Q: The target is holo-[acyl-carrier-protein] synthase, with this sequence: MIIGVGCDIVKISRISDLLKEYGMSFKKKIFTEDEINLGERLDELLQASYYAKRFAAKEAFSKALGTGIGNGLGFLDIEVINNELGAPKINCQKLGNKLAHLSLSDEREFAIAYVIVEKNGYR

The starting binder is this nanobody: QLQLVESGGGLVQAGGSLRLSCTASGSTFRMGWFRQGPGKEREFVAYIMWELGRTYYADSVKGRFTISRDNAKNTLYLQMNSLKSEDTAVYYCAAETLYSPGGLSVWGKGTRVTVSS

The predicted pose of the binder on its target:
């Protein structure tokens, strides 16, 4: 049973500007250490898109839960990880036994994330 | 050292409006408003991510309150419409900086809002 759906879109240049001006100070406010470690291994041209997709993912997830960021759910409570097949997944303790499905995409200027949250164990 | 100064509180009739202001002495990652009613714990009202412009509201104020900023004046606003007696509280401005690892760590002294029937 689907509990909620959320999406978010972010202009990649907004993230790029913050990365350029504030660097690690900005990254540590939104991204986990593991997300930063992976992002820092990417070519500089790819980093803005990488971080923009993760920002959008966390926003979309909070919308799918219906709480939004700031109502007991912070950016650092939410982590985007990759499974064994390389597909992006949400890791969040506050998800409990629910399932979150994540899709990410980007096109030149924009990154988009789409999240569906459903009850675990029901078909 | 970041300092926050609130203003705009006062006495208002139910159904009325007030605008709160908070001026920051420096750059912030996010700024917001919290409130504490008589005999109650401090609660989240709204905040804005300063550079990204993304806004977040408590359910109790959605549709009635609007948070905004004037980047040139380094000033945060809270427009409060359709005020209810339950909105009576001391309203605190709070901020988180990009240069510290903590959460919302800087707080103003607060401005009192009283909503009368």
């Amino acid at each position: 049973m689907i509990i909620g759906v959320g999406c978010d879109i972010v202009k990649i240049s907004r993230i790029s500007d913050l990365l350029k001006e504030y660097g690690m100070s900005f990254k540590k406010k939104i991204f986990t250490e593991d997300e930063i470690n992976l992002g820092e291994r990417l070519d500089e041209l790819l980093q803005a898109s990488y971080y923009a997709k993760r920002f959008a993912a966390k926003e979309a997830f909070s919308k799918a839960l219906g709480t939004g960021i700031g109502n007991g759910l912070g950016f650092l409570d939410i982590e985007v990880i990759n499974n064994e097949l390389g597909a992006p997944k949400i890791n969040c303790q506050k998800l409990g036994n629910k399932l979150a499905h994540l899709s990410l995409s980007d096109e030149r200027e924009f990154a988009i994330a789409y999240v569906i949250v459903e009850k675990n164990g029901y078909r | 050292q970041l300092q926050l100064v609130e203003s705009g509180g006062g006495l208002v009739q139910a159904g009325g409006s007030l605008r709160l202001s908070c001026t920051a002495s420096g750059s912030t990652f996010r700024m917001g408003w919290f409130r504490q009613g008589p005999g109650k714990e401090r609660e989240f009202v709204a905040y804005i991510m300063w550079e990204l412009g993304r806004t977040y509201y408590a359910d109790s104020v959605k549709g009635r309150f609007t948070i905004s900023r004037d980047n040139a004046k380094n000033t945060l606003y809270l427009q409060m419409n359709s005020l209810k007696s339950e909105d009576t509280a001391v309203y605190y401005c709070a901020a988180e900086t990009l240069y510290s690892p903590g959460g919302l760590s800087v707080w103003g002294k607060g401005t009192r809002v009283t909503v009368s029937s």

How does it sit on the target?

A: Numbering runs sequentially along each chain, without an antibody scheme. Binder Arg54 forms salt bridges with target Asp8 and Glu59, while binder Met49 and Leu52 lie against target Phe55. Binder Phe29, Glu96, Thr97 and Ser100 gather around target Lys29, and binder Leu98 rests on target Tyr22, Ser25 and Phe26. All structures and binding effects here are computed estimates that only experiments could confirm.

Q: What happens on swapping binder leucine 52 to tryptophan and glutamate 96 to glutamine?

A: The design underperforms in silico, so the start remains the template, the best design so far. No reliable pose emerges. Tryptophan may crowd target Leu18 and Phe55, and glutamine lacks the charge that pairs with target Lys29, so either could be responsible.

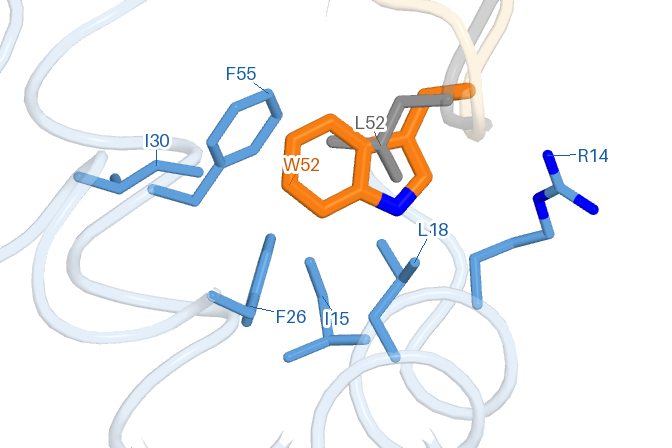
Leucine 52 to tryptophan is overlaid on the template's pose near target Leu18 and Phe55, with the old side chain gray, the new one orange and target residues blue. Here and below, any dashes link polar atoms that lie close in one sampled model; a bond that most other predictions lack is treated as absent in the text.

Q: And tyrosine 47 to phenylalanine with serine 100 to aspartate?

A: This design ranks higher and becomes the template. Phe47 only grazes target Gly70, where tyrosine packs against it, and Asp100 keeps serine's backbone hydrogen bond to target Lys29. Binder Leu52 gains contact with target Ile15, which may help, but neither swap's own contacts explain the gain.

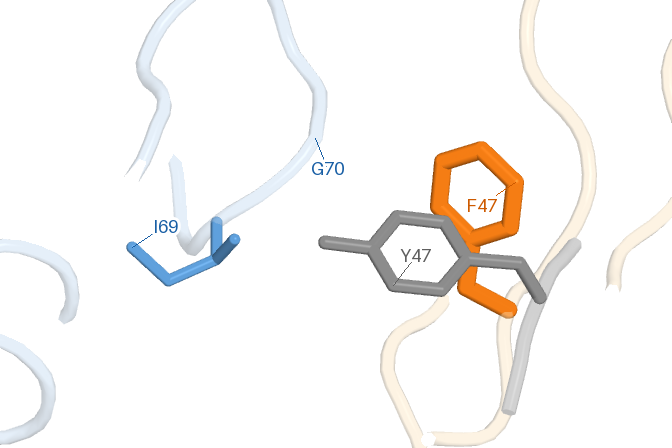
Tyrosine 47 to phenylalanine is shown beside target Ile69 and Gly70.

Q: How about glutamate 51 to valine and leucine 98 to glutamine?

A: The pair is predicted to bind far worse, with no dependable placement. In the template, Glu51 touches target Leu18 and makes a backbone hydrogen bond to target Arg14. Valine might disturb that, or polar glutamine might suit the aromatic patch under Leu98 poorly.

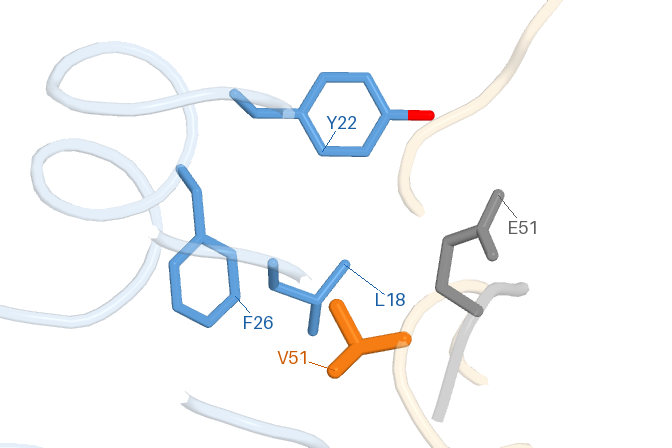
Glutamate 51 to valine is laid onto the template's pose near target Leu18, Tyr22 and Phe26.

Q: What about arginine 54 to asparagine with glutamate 96 to aspartate?

A: These swaps are expected to reduce affinity. Asn54 manages a hydrogen bond to target Glu59 but loses arginine's salt bridges, its bond to the target's Ile9 backbone and its contact with target Phe55. Asp96 still pairs with target Lys29 without lying along it. Contacts with target Ile15, Ser25 and Asn71 also disappear. Shorter reach and lost charge are plausible causes.

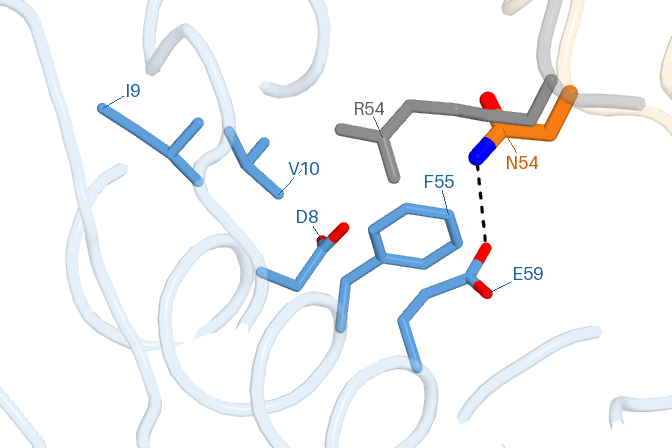
Arginine 54 to asparagine appears with target Asp8, Ile9, Phe55 and Glu59.

Q: How do phenylalanine 29 to methionine and leucine 52 to phenylalanine fare?

A: They rank far lower, and the binding geometry is uncertain. The template's Phe29 covers target Phe26, Lys29 and Ile30, while its Leu52 nestles among target Arg14, Ile15, Leu18 and Phe55. Both replacements are hydrophobic, which suggests that shape matters too.

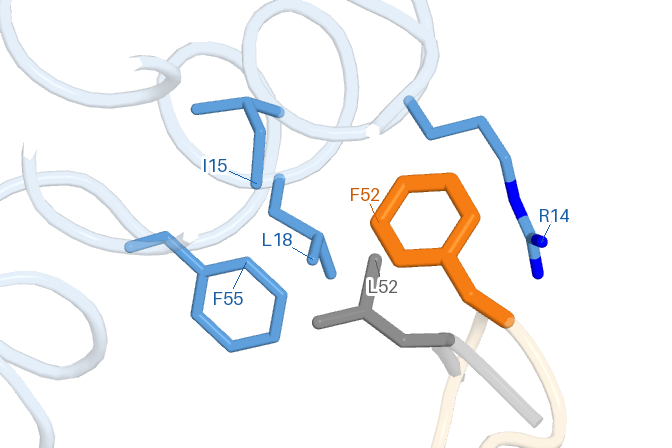
Leucine 52 to phenylalanine is superimposed on the template's pose among target Arg14, Ile15, Leu18 and Phe55.

Q: And leucine 98 to asparagine alone?

A: It is predicted to destabilize the complex greatly, leaving no trustworthy pose. A small polar amide probably cannot replace leucine's nonpolar contact with the rings of target Tyr22 and Phe26.

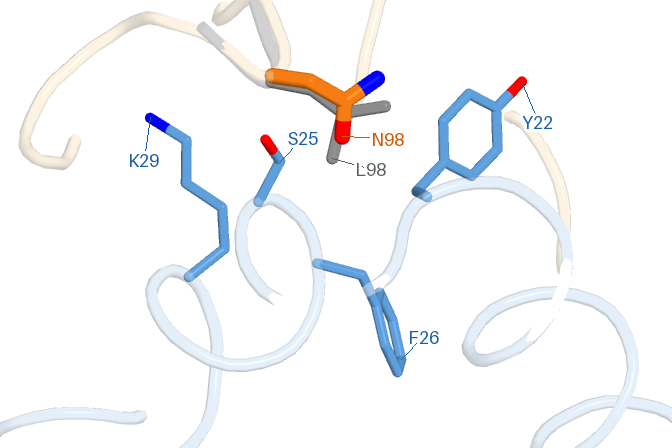
Leucine 98 to asparagine is overlaid on the template's pose by target Tyr22, Ser25 and Phe26.

Q: What comes of leucine 98 to tryptophan with glycine 102 to proline?

A: The design outperforms the template in silico, and both swaps carry forward. Trp98 keeps target Tyr22 and Phe26 and trades Ser25 for Leu18. Pro102 reaches target Leu76, whereas glycine has no lasting contact, though binder Phe29 loses target Phe26. The broader ring and the stiffer loop could each contribute.

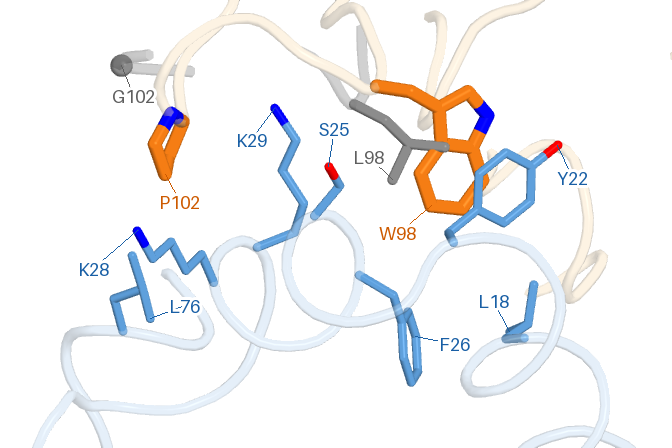
Leucine 98 to tryptophan and glycine 102 to proline are shown with target Leu18, Tyr22, Phe26 and Leu76.

Q: What about phenylalanine 29 to glutamate and proline 102 to glutamate?

A: Affinity is expected to fall sharply, and the binder cannot be placed with confidence. Both swaps put charge where nonpolar rings meet the target, at Lys29 and Ile30 and at Leu76. Stripping water from a carboxylate is costly, and the nearby lysine apparently does not compensate.

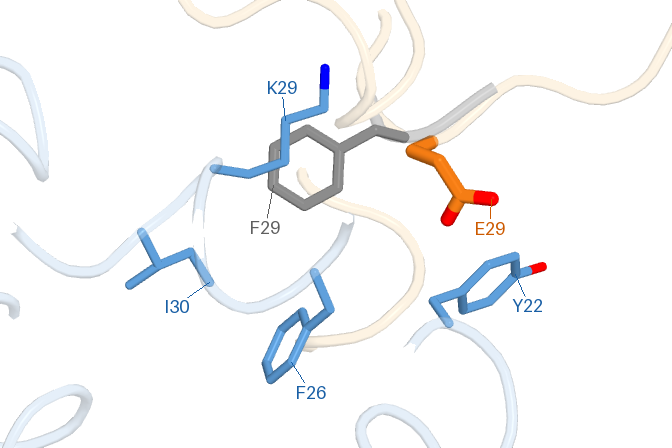
Phenylalanine 29 to glutamate is laid onto the template's pose near target Lys29 and Ile30.

Q: And phenylalanine 29 to tyrosine?

A: This design is predicted to bind better and takes over as the template. Tyr29 retains the ring's contacts with target Lys29 and Ile30. Elsewhere, binder Tyr56 gains target Phe75, and binder Tyr57 forms a backbone hydrogen bond to target Asn71. The new hydroxyl has no evident target partner, so the benefit may come from a small shift in seating.

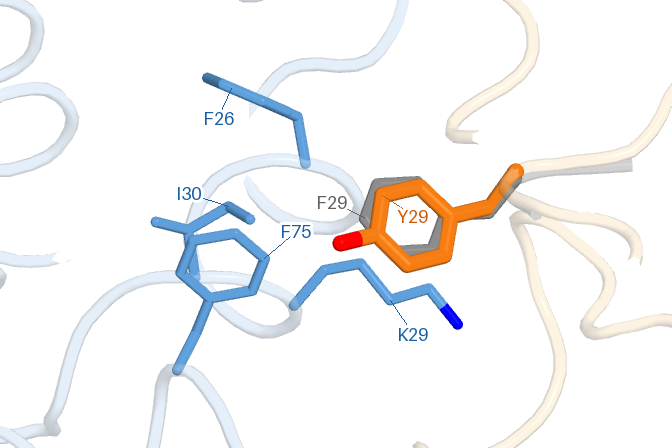
Phenylalanine 29 to tyrosine appears beside target Phe26, Lys29, Ile30 and Phe75.

Q: How do tryptophan 98 to leucine and aspartate 100 to serine compare?

A: Together they underperform by a wide margin in silico, with no settled pose. The template's Trp98 now hydrogen-bonds to target Tyr22 as well as covering the patch, which leucine's side chain cannot do. Asp100 binds target Lys29 through a backbone hydrogen bond, but this design alone cannot separate the swaps.

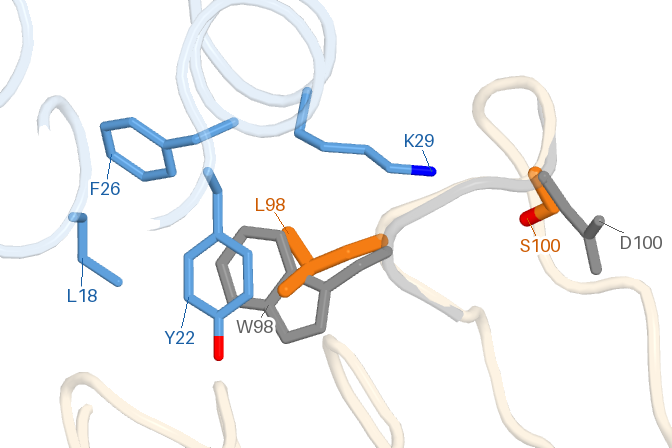
Tryptophan 98 to leucine and aspartate 100 to serine are shown with target Leu18, Tyr22, Phe26 and Lys29.

Q: What does leucine 52 to glutamate do?

A: It ranks far lower and yields no convincing pose. Although target Arg14 is close, the charge would probably land against nonpolar target Ile15, Leu18 and Phe55, where leucine fits.

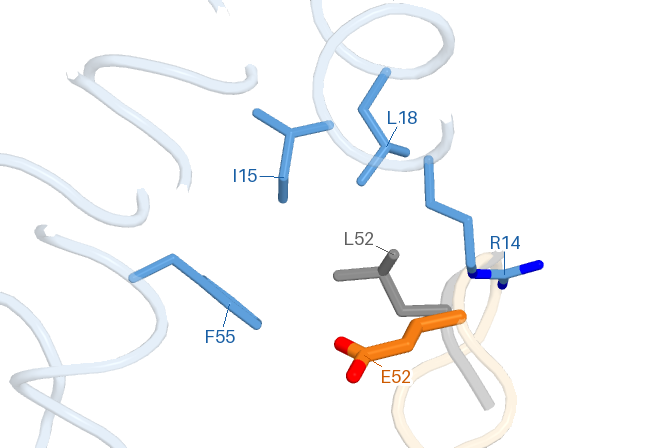
Leucine 52 to glutamate is drawn among target Arg14, Ile15, Leu18 and Phe55.

Q: And aspartate 100 to serine by itself?

A: Predicted binding is about unchanged, and the template keeps Asp100. Either residue makes the backbone hydrogen bond to target Lys29. That points to losing Trp98 as the main cost in the earlier pair, though the size of that drop is unexplained, since earlier templates accommodate leucine.

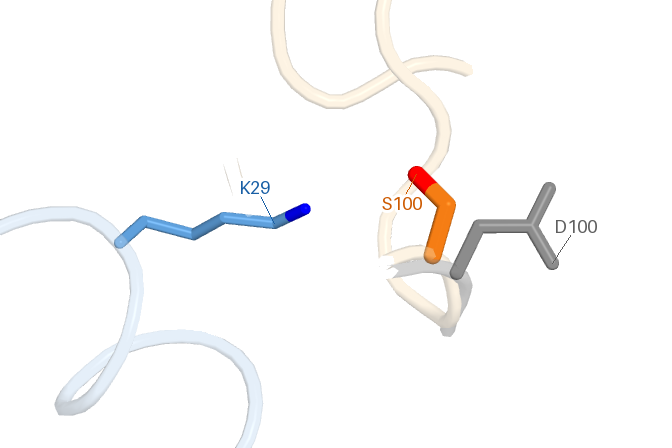
Aspartate 100 to serine is shown next to target Lys29.

Q: How about glutamate 51 to leucine with tyrosine 99 to histidine?

A: The design ranks about level, so the template stands. Leu51 preserves glutamate's contacts with target Arg14 and Leu18 and adds Tyr22, while His99 loses tyrosine's contact with target Ser25. The effects may be small, or they may cancel.

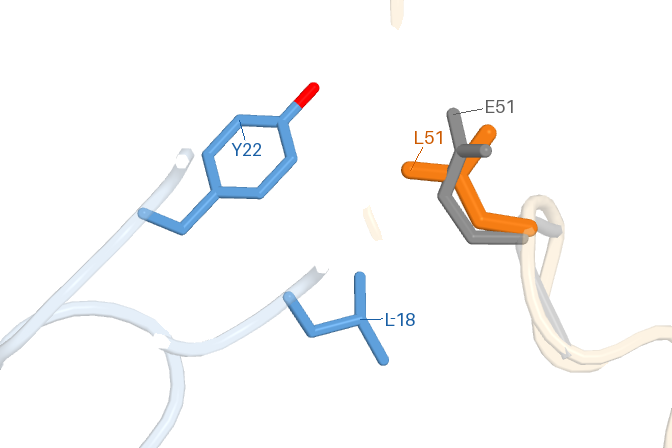
Glutamate 51 to leucine appears with target Leu18 and Tyr22.

Q: What follows from tyrosine 56 to leucine and tryptophan 98 to valine?

A: They are predicted to destabilize the complex severely, and no reliable arrangement emerges. The template's Tyr56 hydrogen-bonds to target Glu59 and leans on target Ile69 and Phe75. Both swaps remove a broad ring and a hydrogen-bonding group, so either may be costly.

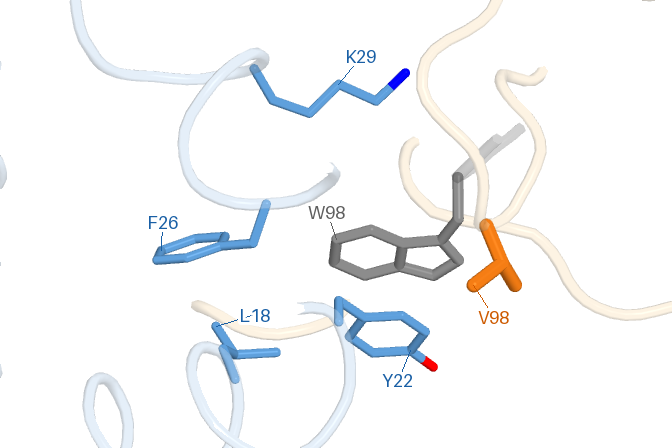
Tryptophan 98 to valine is overlaid on the template's pose near target Leu18, Tyr22 and Phe26.

Q: And leucine 52 to phenylalanine on its own?

A: Much worse binding is predicted. Phe52 keeps the backbone hydrogen bond to target Arg14 and still touches target Ile15, Leu18 and Phe55. It exchanges packing against target Arg14 for Phe26, while binder Tyr56 loses target Phe75. The ring may wedge the surfaces apart, though these modest changes do not fully explain the drop.

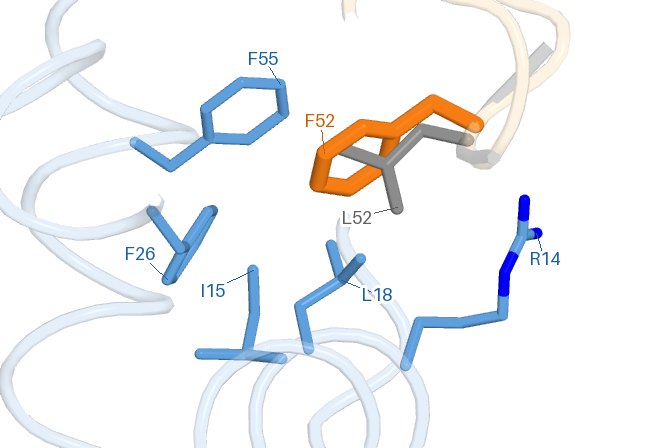
Leucine 52 to phenylalanine is shown among target Arg14, Ile15, Leu18, Phe26 and Phe55.

Q: What about tyrosine 29 to glycine and methionine 49 to lysine?

A: The pair is expected to reduce affinity greatly, and its pose is unresolved. Glycine removes the ring lying on target Lys29 and Ile30, while lysine brings charge to where methionine meets target Phe55 and Phe75. Either could undermine the packing.

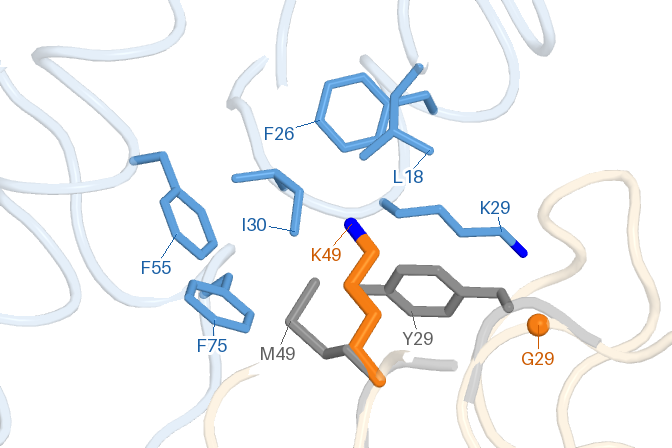
Methionine 49 to lysine and tyrosine 29 to glycine are laid onto the template's pose by target Lys29, Ile30, Phe55 and Phe75.

Q: Which design ranks highest overall?

A: The one carrying Tyr29, Phe47, Trp98, Asp100 and Pro102 ranks far higher than the start, with moderate confidence in its predicted interface. Its sequence is: QLQLVESGGGLVQAGGSLRLSCTASGSTYRMGWFRQGPGKEREFVAFIMWELGRTYYADSVKGRFTISRDNAKNTLYLQMNSLKSEDTAVYYCAAETWYDPPGLSVWGKGTRVTVSS

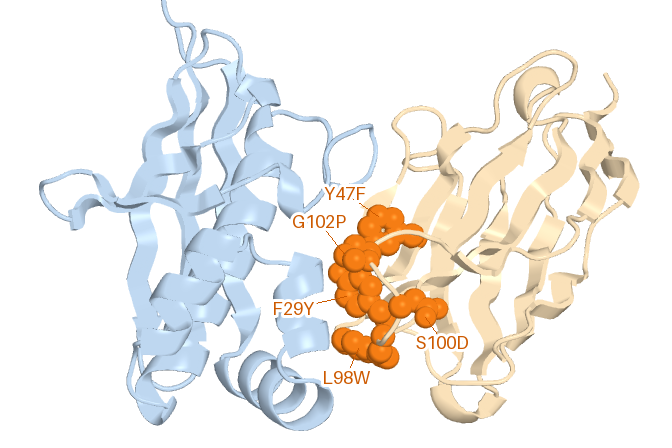
The whole complex shows the target in pale blue and the binder in pale orange, with side chains that differ from the start as orange spheres.

Q: What does this target want from a binder?

A: The predictions favor well-fitted nonpolar contacts beside polar anchors. Binder position 98 prefers tryptophan over target Leu18, Tyr22 and Phe26, and position 29 prefers tyrosine against target Lys29 and Ile30. Position 52 calls for leucine, since every design with an aromatic or acidic residue there ranks lower.

Paired swaps give less certain support for Arg54 bridging target Asp8 and Glu59, Tyr56 bonding to target Glu59, Glu96 pairing with target Lys29, Met49 against target Phe55 and Phe75, and Pro102 on target Leu76. Binder positions 51, 99 and 100 appear more tolerant. The predictions disfavor a small polar residue at 98, extra bulk at 52, and new charges on the hydrophobic patches.